# Editing an antibody Fv against a Halopelagius protein

The target was a halobacterial output domain-containing protein from Halopelagius, possibly a single domain of it.

Target sequence: MNSPNENSNYRPSVAVVEHVAEHLDSDPLALKPLSNAIDPDVLDTFAETGSVAPDSELRFSYLGCDVVVFGDGRVQLSQADDAGDSSDRDE

Starting Fv, with heavy (HC) and light (LC) chains each numbered sequentially: VH: EVQLQESGPGLVKPSQSLSLTCTVTGYSITTIARWNWLRQLPGNKLEWMGYINYRGRTNYNPSLKRRISITRDTSKNQFFLQLNSVTTEDTATYYCARQDYDAYNALAYWGQGTSVTVSS VL: DIQMTQTTSSLSASLGDRVTISCRASQDISKYLNWYQQKPDGTVKLLIYYASNLHSGVPSRFSGSGSGTDYSLTISNLDQDDIATYFCQQSEDDLLTFGGGTKLEIK

Predicted structure:
Amino acid sequence: MNSPNENSNYRPSVAVVEHVAEHLDSDPLALKPLSNAIDPDVLDTFAETGSVAPDSELRFSYLGCDVVVFGDGRVQLSQADDAGDSSDRDE
Amino acid sequence: EVQLQESGPGLVKPSQSLSLTCTVTGYSITTIARWNWLRQLPGNKLEWMGYINYRGRTNYNPSLKRRISITRDTSKNQFFLQLNSVTTEDTATYYCARQDYDAYNALAYWGQGTSVTVSS
Amino acid sequence: DIQMTQTTSSLSASLGDRVTISCRASQDISKYLNWYQQKPDGTVKLLIYYASNLHSGVPSRFSGSGSGTDYSLTISNLDQDDIATYFCQQSEDDLLTFGGGTKLEIK
């Protein structure tokens, strides 16, 4: 589930870790660090208010998940074994 | 800004239970983190005892698994240690600490520690 | 269990010196190595996390290095405030384990 980007303490980098941990049925602190896949500050800066258009996308892979961070701070993810229906990518 | 503070009795009799409280201010215990208990035994021996995470899941050191219980009260922003059937070997300084994702699972913030003596 | 070894139990040095404290893991811990400072009053603070990252508020004269099984903490320009015991600790697995500590004294 995407988190609304209305909270001033909201960090997309933390949200990515939470979404991936939930998808893997794992504790966020048990995951290999996000910094192995992408600089967390890049994610957080990308989604700052006014940095880019709200529907702009930043895409990367993390722990077998295809992660999308939007310019408004929303996070979506999928993986091959969970998202065998690639028709959802158009949404 | 986040602060942790241990509290509880400093003296416990053998075979009784040790009960400690960690009071957390400046950060919600329901926000992403693991909330740990540790102790320092004689000879500078730091031992991890266990944690309760921000969702209420627990994990314990196997050496203590049959005697330890970690619980929380989210309304008071507190988490608790109970260690049953104590012996003099449980005499230690006890710490609570927050384990942070942002610090690569390091114990980023510690309480001041509380001394507990197990003696008849 | 991953054993953490600090072979130096105590160290005496002069103000302004540079000292290095070593830590060895019994197996590869993939840089999940943290350093803590315990002051004489028992208070504990994180200094370095993930082998080399300086925790917020820690002076830059502290630095960490290493990989695999071998890690070190370096303290440059020793100050009176550095009198403490220094512990390494691994967080590669859930069973957190600590080194035996290295006590630093200023002579």

All structures and changes in binding described here were computed, and none was measured.

## Mutant 1

HC Ala33Gly in CDR-H1 was paired with HC Tyr101Trp in CDR-H3. The old residues had no assignable contacts, because the starting design could not be placed reliably on the target. The pair was predicted to be deleterious, and the start remained the running best. The mutant's placement was also uncertain, leaving no structural explanation.

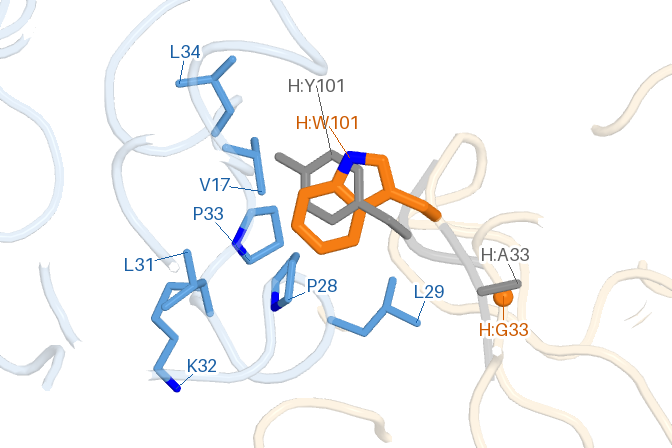
HC Tyr101Trp and Ala33Gly, with old side chains in gray, new ones in orange, and target residues including Val17, Leu29 and Leu34 in blue. In every panel, a dashed line is a polar contact in that particular model; a bond that most other predictions lack is treated as absent in the text.

## Mutant 2

HC Ala33Gly and Tyr101Trp were tried again on the starting design, now with HC Thr31Arg in CDR-H1 and LC Leu95Arg in CDR-L3. This mutant was superior by the score, and all four edits were carried forward.

A defined interface appeared. HC Trp101 lay against target Ser13, Val14, Val17 and Leu29, a mostly nonpolar patch suited to a broad indole ring. HC Gly33 grazed target Leu29, HC Arg31 brushed target Ser8, Asn9 and Tyr10, and LC Arg95 had no consistent partner. Comparison with mutant 1 implied that one or both arginines mattered, although their sparse contacts did not show why.

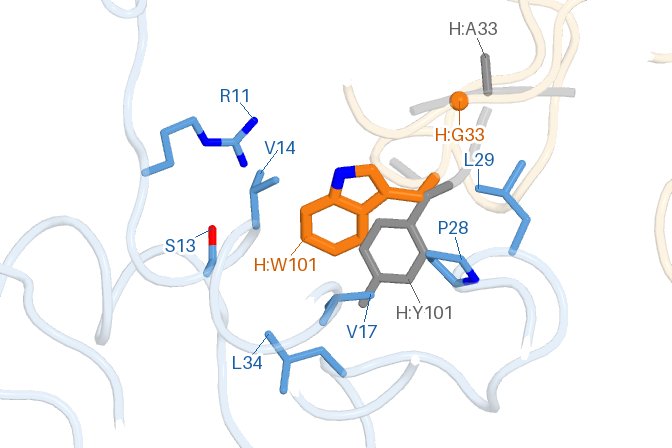
HC Tyr101Trp and Ala33Gly with target Ser13, Val14, Val17 and Leu29.

## Mutant 3

HC Ile32Pro changed a CDR-H1 residue resting on target Val14, Glu18 and Pro28, while HC Arg55Lys changed a CDR-H2 residue hydrogen-bonded to the backbone of target Ser26. By the score, the mutant was inferior to the running best. It had no dependable binding geometry. Proline may have distorted the loop, or lysine may have lacked arginine's reach.

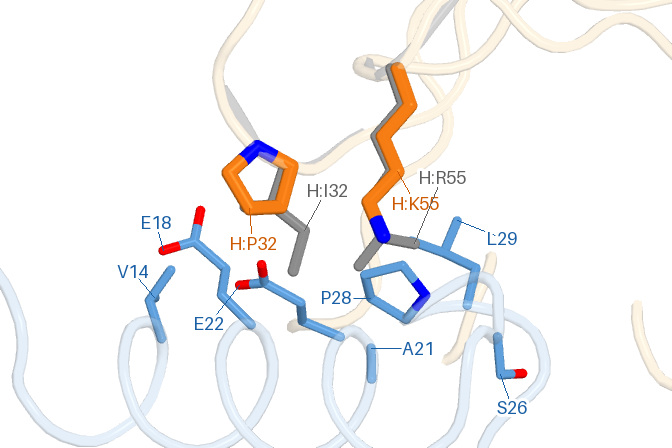
HC Ile32Pro and Arg55Lys, overlaid on the earlier design's pose, with target Val14, Glu18, Ser26 and Pro28.

## Mutant 4

The edits were HC Tyr54His in CDR-H2 and HC Gln99Ser in CDR-H3. The tyrosine had leaned on target Pro28, and the glutamine on target Leu29. Together they were predicted to be strongly deleterious and were dropped. With no trustworthy complex to inspect, the loss could not be assigned to either smaller side chain.

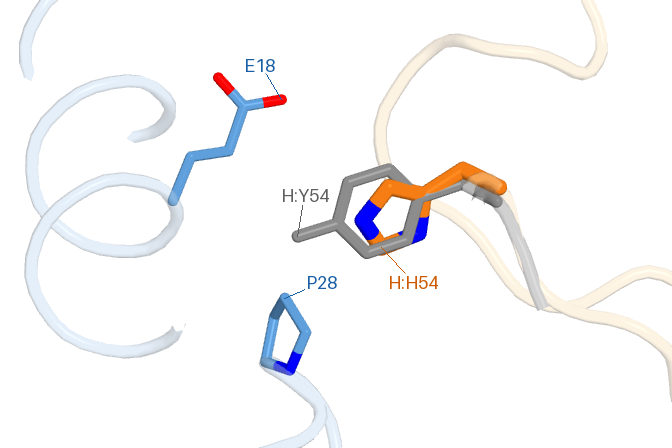
HC Tyr54His, overlaid on the earlier design's pose, with target Glu18 and Pro28.

## Mutant 5

HC Arg31Gln and Asp102Thr each removed a charge. The arginine had skimmed target Ser8 to Tyr10, and the CDR-H3 aspartate had formed a salt bridge with target Arg11. The result was far inferior by the score, and its orientation was unresolved. Threonine cannot form that salt bridge, a plausible cause, though neither edit was tested alone.

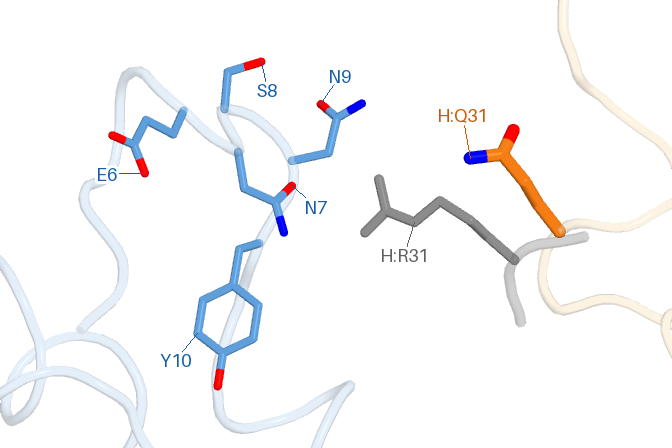
HC Arg31Gln beside the target stretch from Glu6 to Tyr10.

## Mutant 6

HC Gly33Arg and the CDR-H3 edit HC Asp100Gln altered two residues in faint contact with target Leu29. A strongly deleterious effect was predicted. No reliable interface emerged. A long, charged arginine may have fitted poorly beside the leucine, although losing the aspartate could also have contributed.

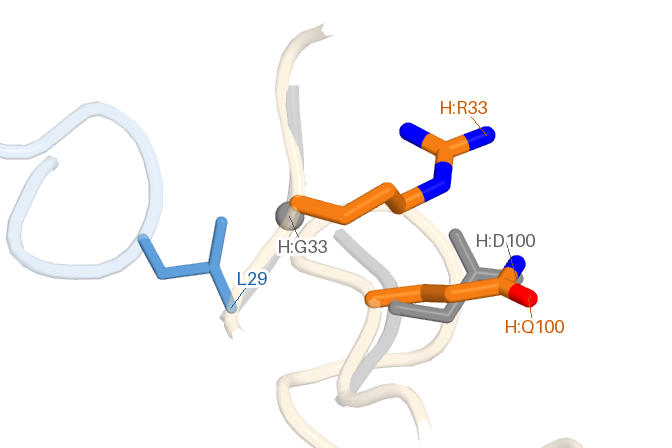
HC Gly33Arg and Asp100Gln, overlaid on the earlier design's pose, with target Leu29.

## Mutant 7

HC Arg31Asp reversed the charge near target Ser8 to Tyr10, and HC Arg57Met replaced a CDR-H2 residue with no regular target partner. The score placed this mutant far below the running best, and its contacts could not be established. Since the target is rich in acidic residues, an aspartate at HC position 31 may have been repelled.

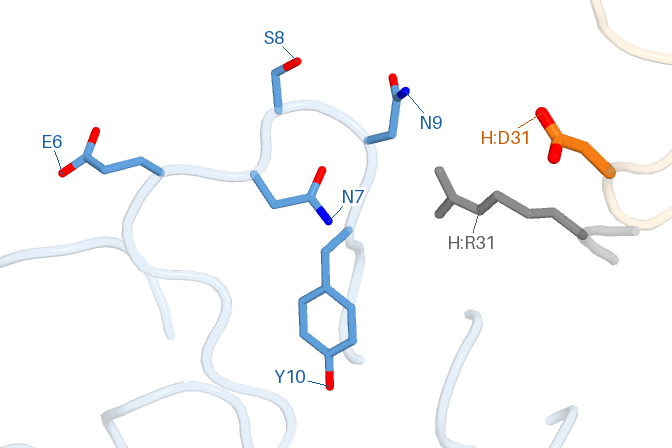
HC Arg31Asp with target Glu6 to Tyr10.

## Mutant 8

This mutant combined HC Ile29Lys, Arg31Ile, Tyr54Ser and Trp101Phe. The CDR-H1 isoleucine had made no lasting target contact, and the arginine only light ones. The tyrosine had met target Pro28, and the tryptophan had covered the patch around target Val14 and Val17. The combination was predicted to be strongly deleterious, and it could not be positioned with confidence. A smaller ring at HC position 101 may have covered the patch less well, but four simultaneous edits allowed no verdict on any one.

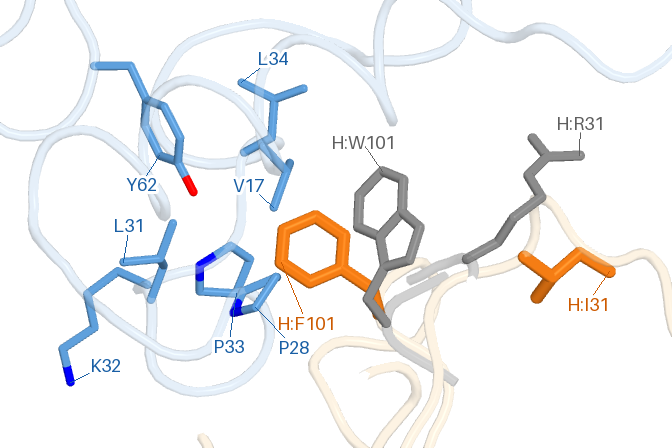
HC Trp101Phe and Arg31Ile with target residues including Val17, Pro28 and Leu34.

## Mutant 9

HC Tyr54Ser removed the ring lying against target Pro28, and LC Asn53Thr changed a CDR-L2 residue without a stable target contact. This mutant was far superior by the score and became the running best.

HC Ser54 only grazed target Pro28, and LC Thr53 remained unengaged, but the surrounding contacts changed. HC Ile32 gained packing with target Leu29, HC Asn53 settled against target Asp27, and HC Arg55 formed a salt bridge with target Asp25. Meanwhile, HC Gln99 and Trp101 gave up packing with target Leu29, as did HC Tyr104 with target Pro33. The small serine may have let CDR-H2 approach the acidic target loop, though the LC edit could not be discounted. Its presence in mutant 8 showed that serine did not guarantee a gain.

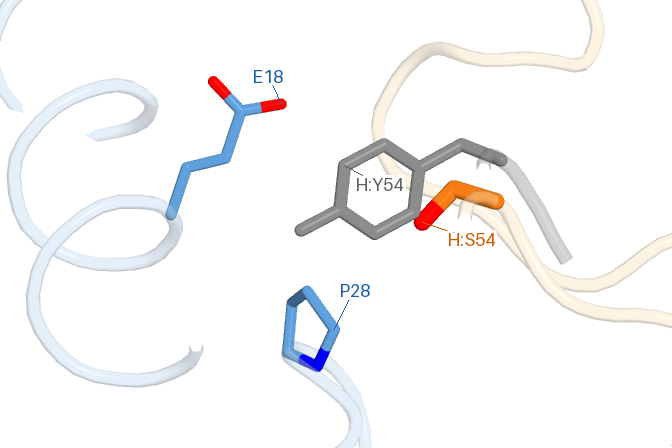
HC Tyr54Ser with target Glu18 and Pro28.

## Mutant 10

HC Ser54Phe put a ring back beside target Pro28. HC Trp101Ile replaced the indole that now contacted target Ser13, Val14, Val17 and Leu34. The prediction was strongly deleterious, with no settled binding arrangement. Renewed bulk may have pushed CDR-H2 away, and isoleucine, although hydrophobic, was probably too small to span the patch.

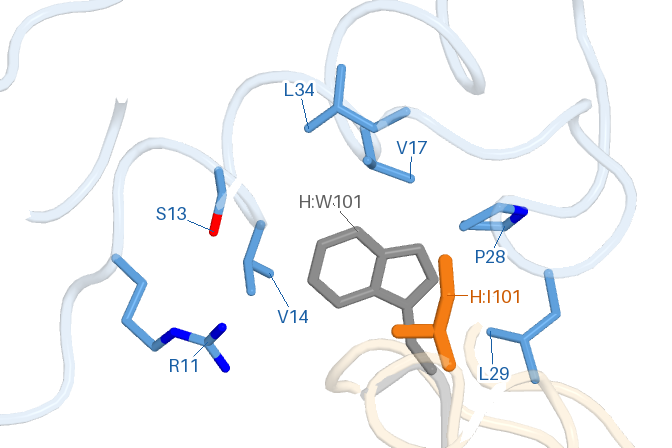
HC Trp101Ile, overlaid on the earlier design's pose, with target Ser13, Val14, Val17 and Leu34.

## Mutant 11

HC Gly33Thr added a branched side chain near target Leu29, while HC Tyr104Gln replaced a CDR-H3 ring that just reached target Ser35. The pair proved far inferior by the score and gave no credible placement. As in mutant 6, crowding or an altered backbone at HC position 33 was a reasonable suspect.

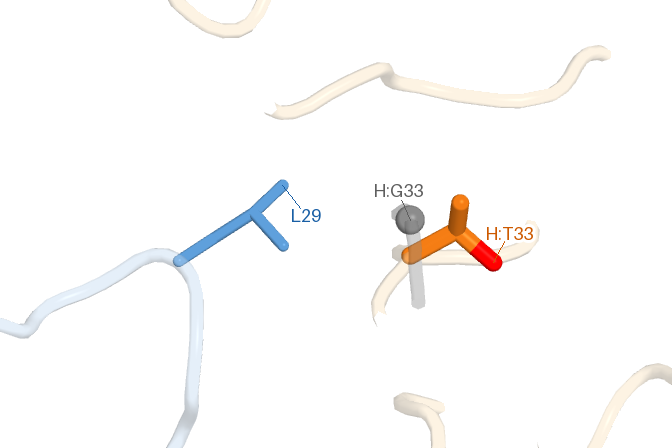
HC Gly33Thr beside target Leu29.

## Mutant 12

HC Ile32Pro and Trp101Lys changed two central hydrophobic residues. The isoleucine had contacted target Val14, Val17, Pro28 and Leu29, and the tryptophan target Ser13, Val14, Val17 and Leu34. These edits were predicted to be strongly deleterious.

The Fv shifted on the target. HC Pro32 met target Val14, Glu18 and Pro28, and HC Tyr104 regained target Pro33. HC Lys101 lay along target Val17, Pro28 and Leu29 and hydrogen-bonded to the backbone of target Pro28 and Leu31. These new contacts apparently did not repay the lost hydrophobic cover.

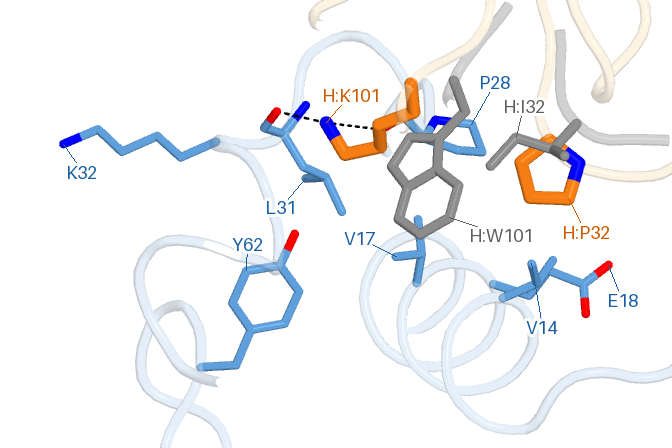
HC Trp101Lys and Ile32Pro with target Val14, Val17, Pro28 and Leu31.

## Mutant 13

HC Gly33His, Trp101Phe and Asn105Gln came with LC Asp94Asn, at a CDR-L3 position lacking persistent target contact. The glycine had bordered target Leu29, and the tryptophan had covered the valine patch. HC Asn105, in CDR-H3, had both touched target Leu29 and hydrogen-bonded to its backbone. By the score the mutant was far inferior, and its interface was undetermined. Any of the HC edits could have spoiled the fit.

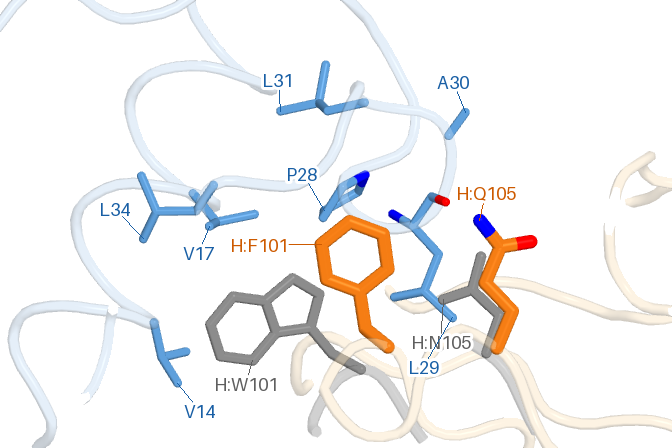
HC Trp101Phe and Asn105Gln, overlaid on the earlier design's pose, with target Val14, Val17, Leu29 and Leu34.

## Mutant 14

HC Tyr104Asn changed the residue brushing target Ser35, and HC Asn105Val the one bonded to the backbone of target Leu29. The effect was predicted to be strongly deleterious. HC Asn104 found no steady partner, while HC Val105 still rested against target Leu29 but lost the hydrogen bond. Valine has no polar side-chain group, so that missing bond was a likely cause, though the edits were not separated.

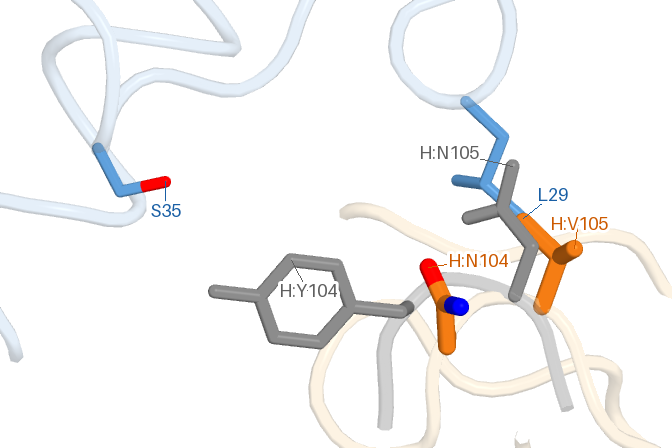
HC Asn105Val and Tyr104Asn with target Leu29 and Ser35.

## Mutant 15

HC Gln99Arg and Asn105Gln lengthened two side chains near target Leu29, the first in marginal contact and the second hydrogen-bonded to it. This mutant was far inferior by the score, and no clear binding mode remained. Glutamine kept the amide but may have held it too far out, or the arginine may have crowded the leucine.

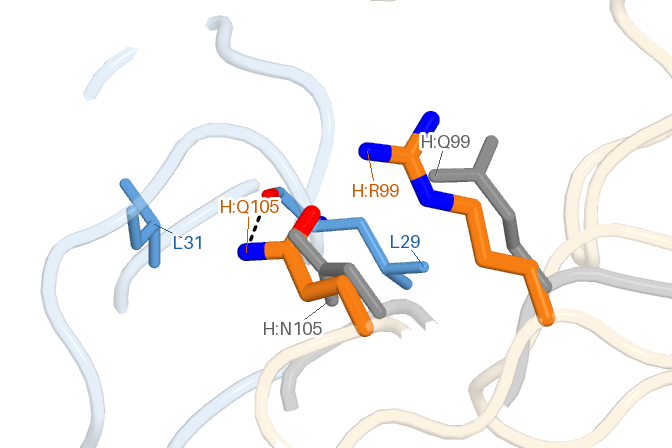
HC Asn105Gln and Gln99Arg with target Leu29 and Leu31.

## Mutant 16

HC Ser54Gly removed the small side chain near target Pro28, and HC Asn105Tyr exchanged the amide at target Leu29 for a ring. They were predicted to be strongly deleterious. The complex was too uncertain to interpret, but bulky tyrosine probably could not reproduce asparagine's short hydrogen-bonding reach. Glycine might also have loosened CDR-H2.

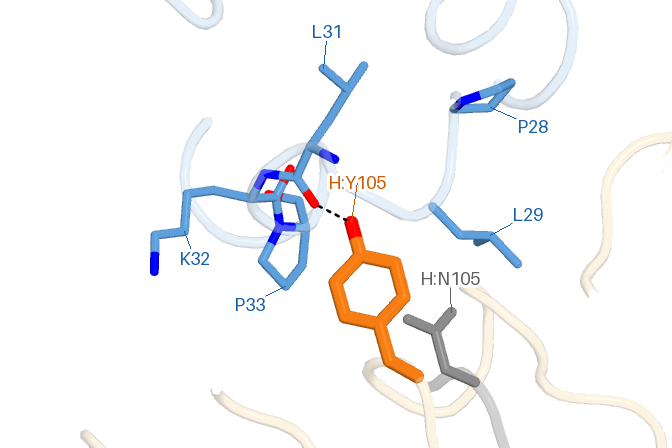
HC Asn105Tyr with target residues including Pro28, Leu29 and Leu31.

## Mutant 17

HC Arg57Ser and Tyr104Lys replaced residues in glancing contact with target Asp25 and Ser35, respectively. The pair was predicted to be beneficial, and both edits were kept. Neither new side chain engaged the target consistently, so their contacts did not explain the gain.

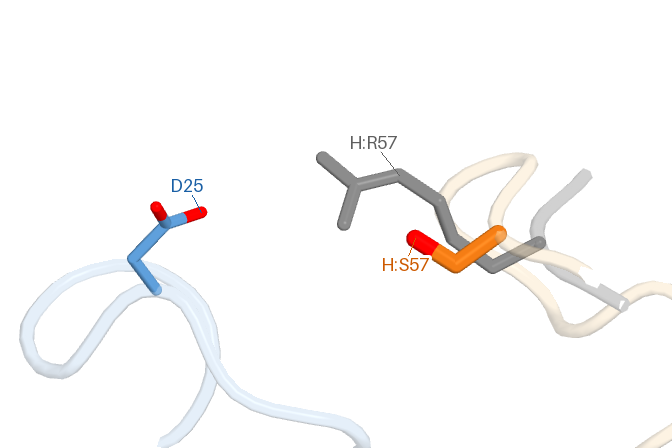
HC Arg57Ser with target Asp25.

## The final design

Mutant 17 was the overall best, far superior to the start by the score and with a confidently predicted interface. It carried HC Thr31Arg, Ala33Gly, Tyr54Ser, Arg57Ser, Tyr101Trp and Tyr104Lys, plus LC Asn53Thr and Leu95Arg.

Final sequence: VH: EVQLQESGPGLVKPSQSLSLTCTVTGYSITRIGRWNWLRQLPGNKLEWMGYINSRGSTNYNPSLKRRISITRDTSKNQFFLQLNSVTTEDTATYYCARQDWDAKNALAYWGQGTSVTVSS VL: DIQMTQTTSSLSASLGDRVTISCRASQDISKYLNWYQQKPDGTVKLLIYYASTLHSGVPSRFSGSGSGTDYSLTISNLDQDDIATYFCQQSEDDRLTFGGGTKLEIK

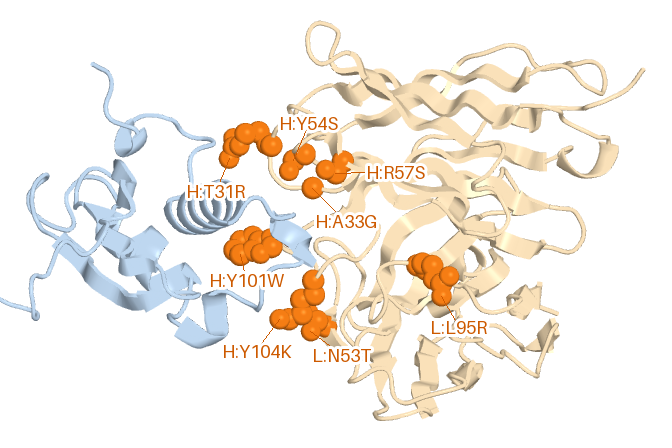
The whole final complex, with the target in pale blue, the binder in pale orange, and side chains that differ from the start as orange spheres.

## What this target wanted from a binder

The predictions favored a hydrophobic center supplied by the heavy chain. HC Trp101 spread a large ring over target Ser13, Val14, Val17 and Leu34, while branched HC Ile32 fitted against target Val14, Val17, Glu18, Pro28 and Leu29. Beside them, HC Asn105 offered a short polar side chain and a hydrogen bond to the backbone of target Leu29.

Around that center, the favored design matched the target's charges. HC Arg31, Arg34 and Arg55 formed salt bridges with target Glu18, Asp27 and Asp25, respectively. HC Asp102 paired with target Arg11, and HC Asn53 hydrogen-bonded to target Asp27. Small residues, HC Gly33 and Ser54, were preferred beside target Leu29 and Pro28.

The predictions disfavored mutants that added bulk at those two small positions, removed the charges of HC Arg31 or Asp102, or replaced HC Ile32, Trp101 or Asn105. Because edits always came in groups, each of these single-position preferences remained an inference.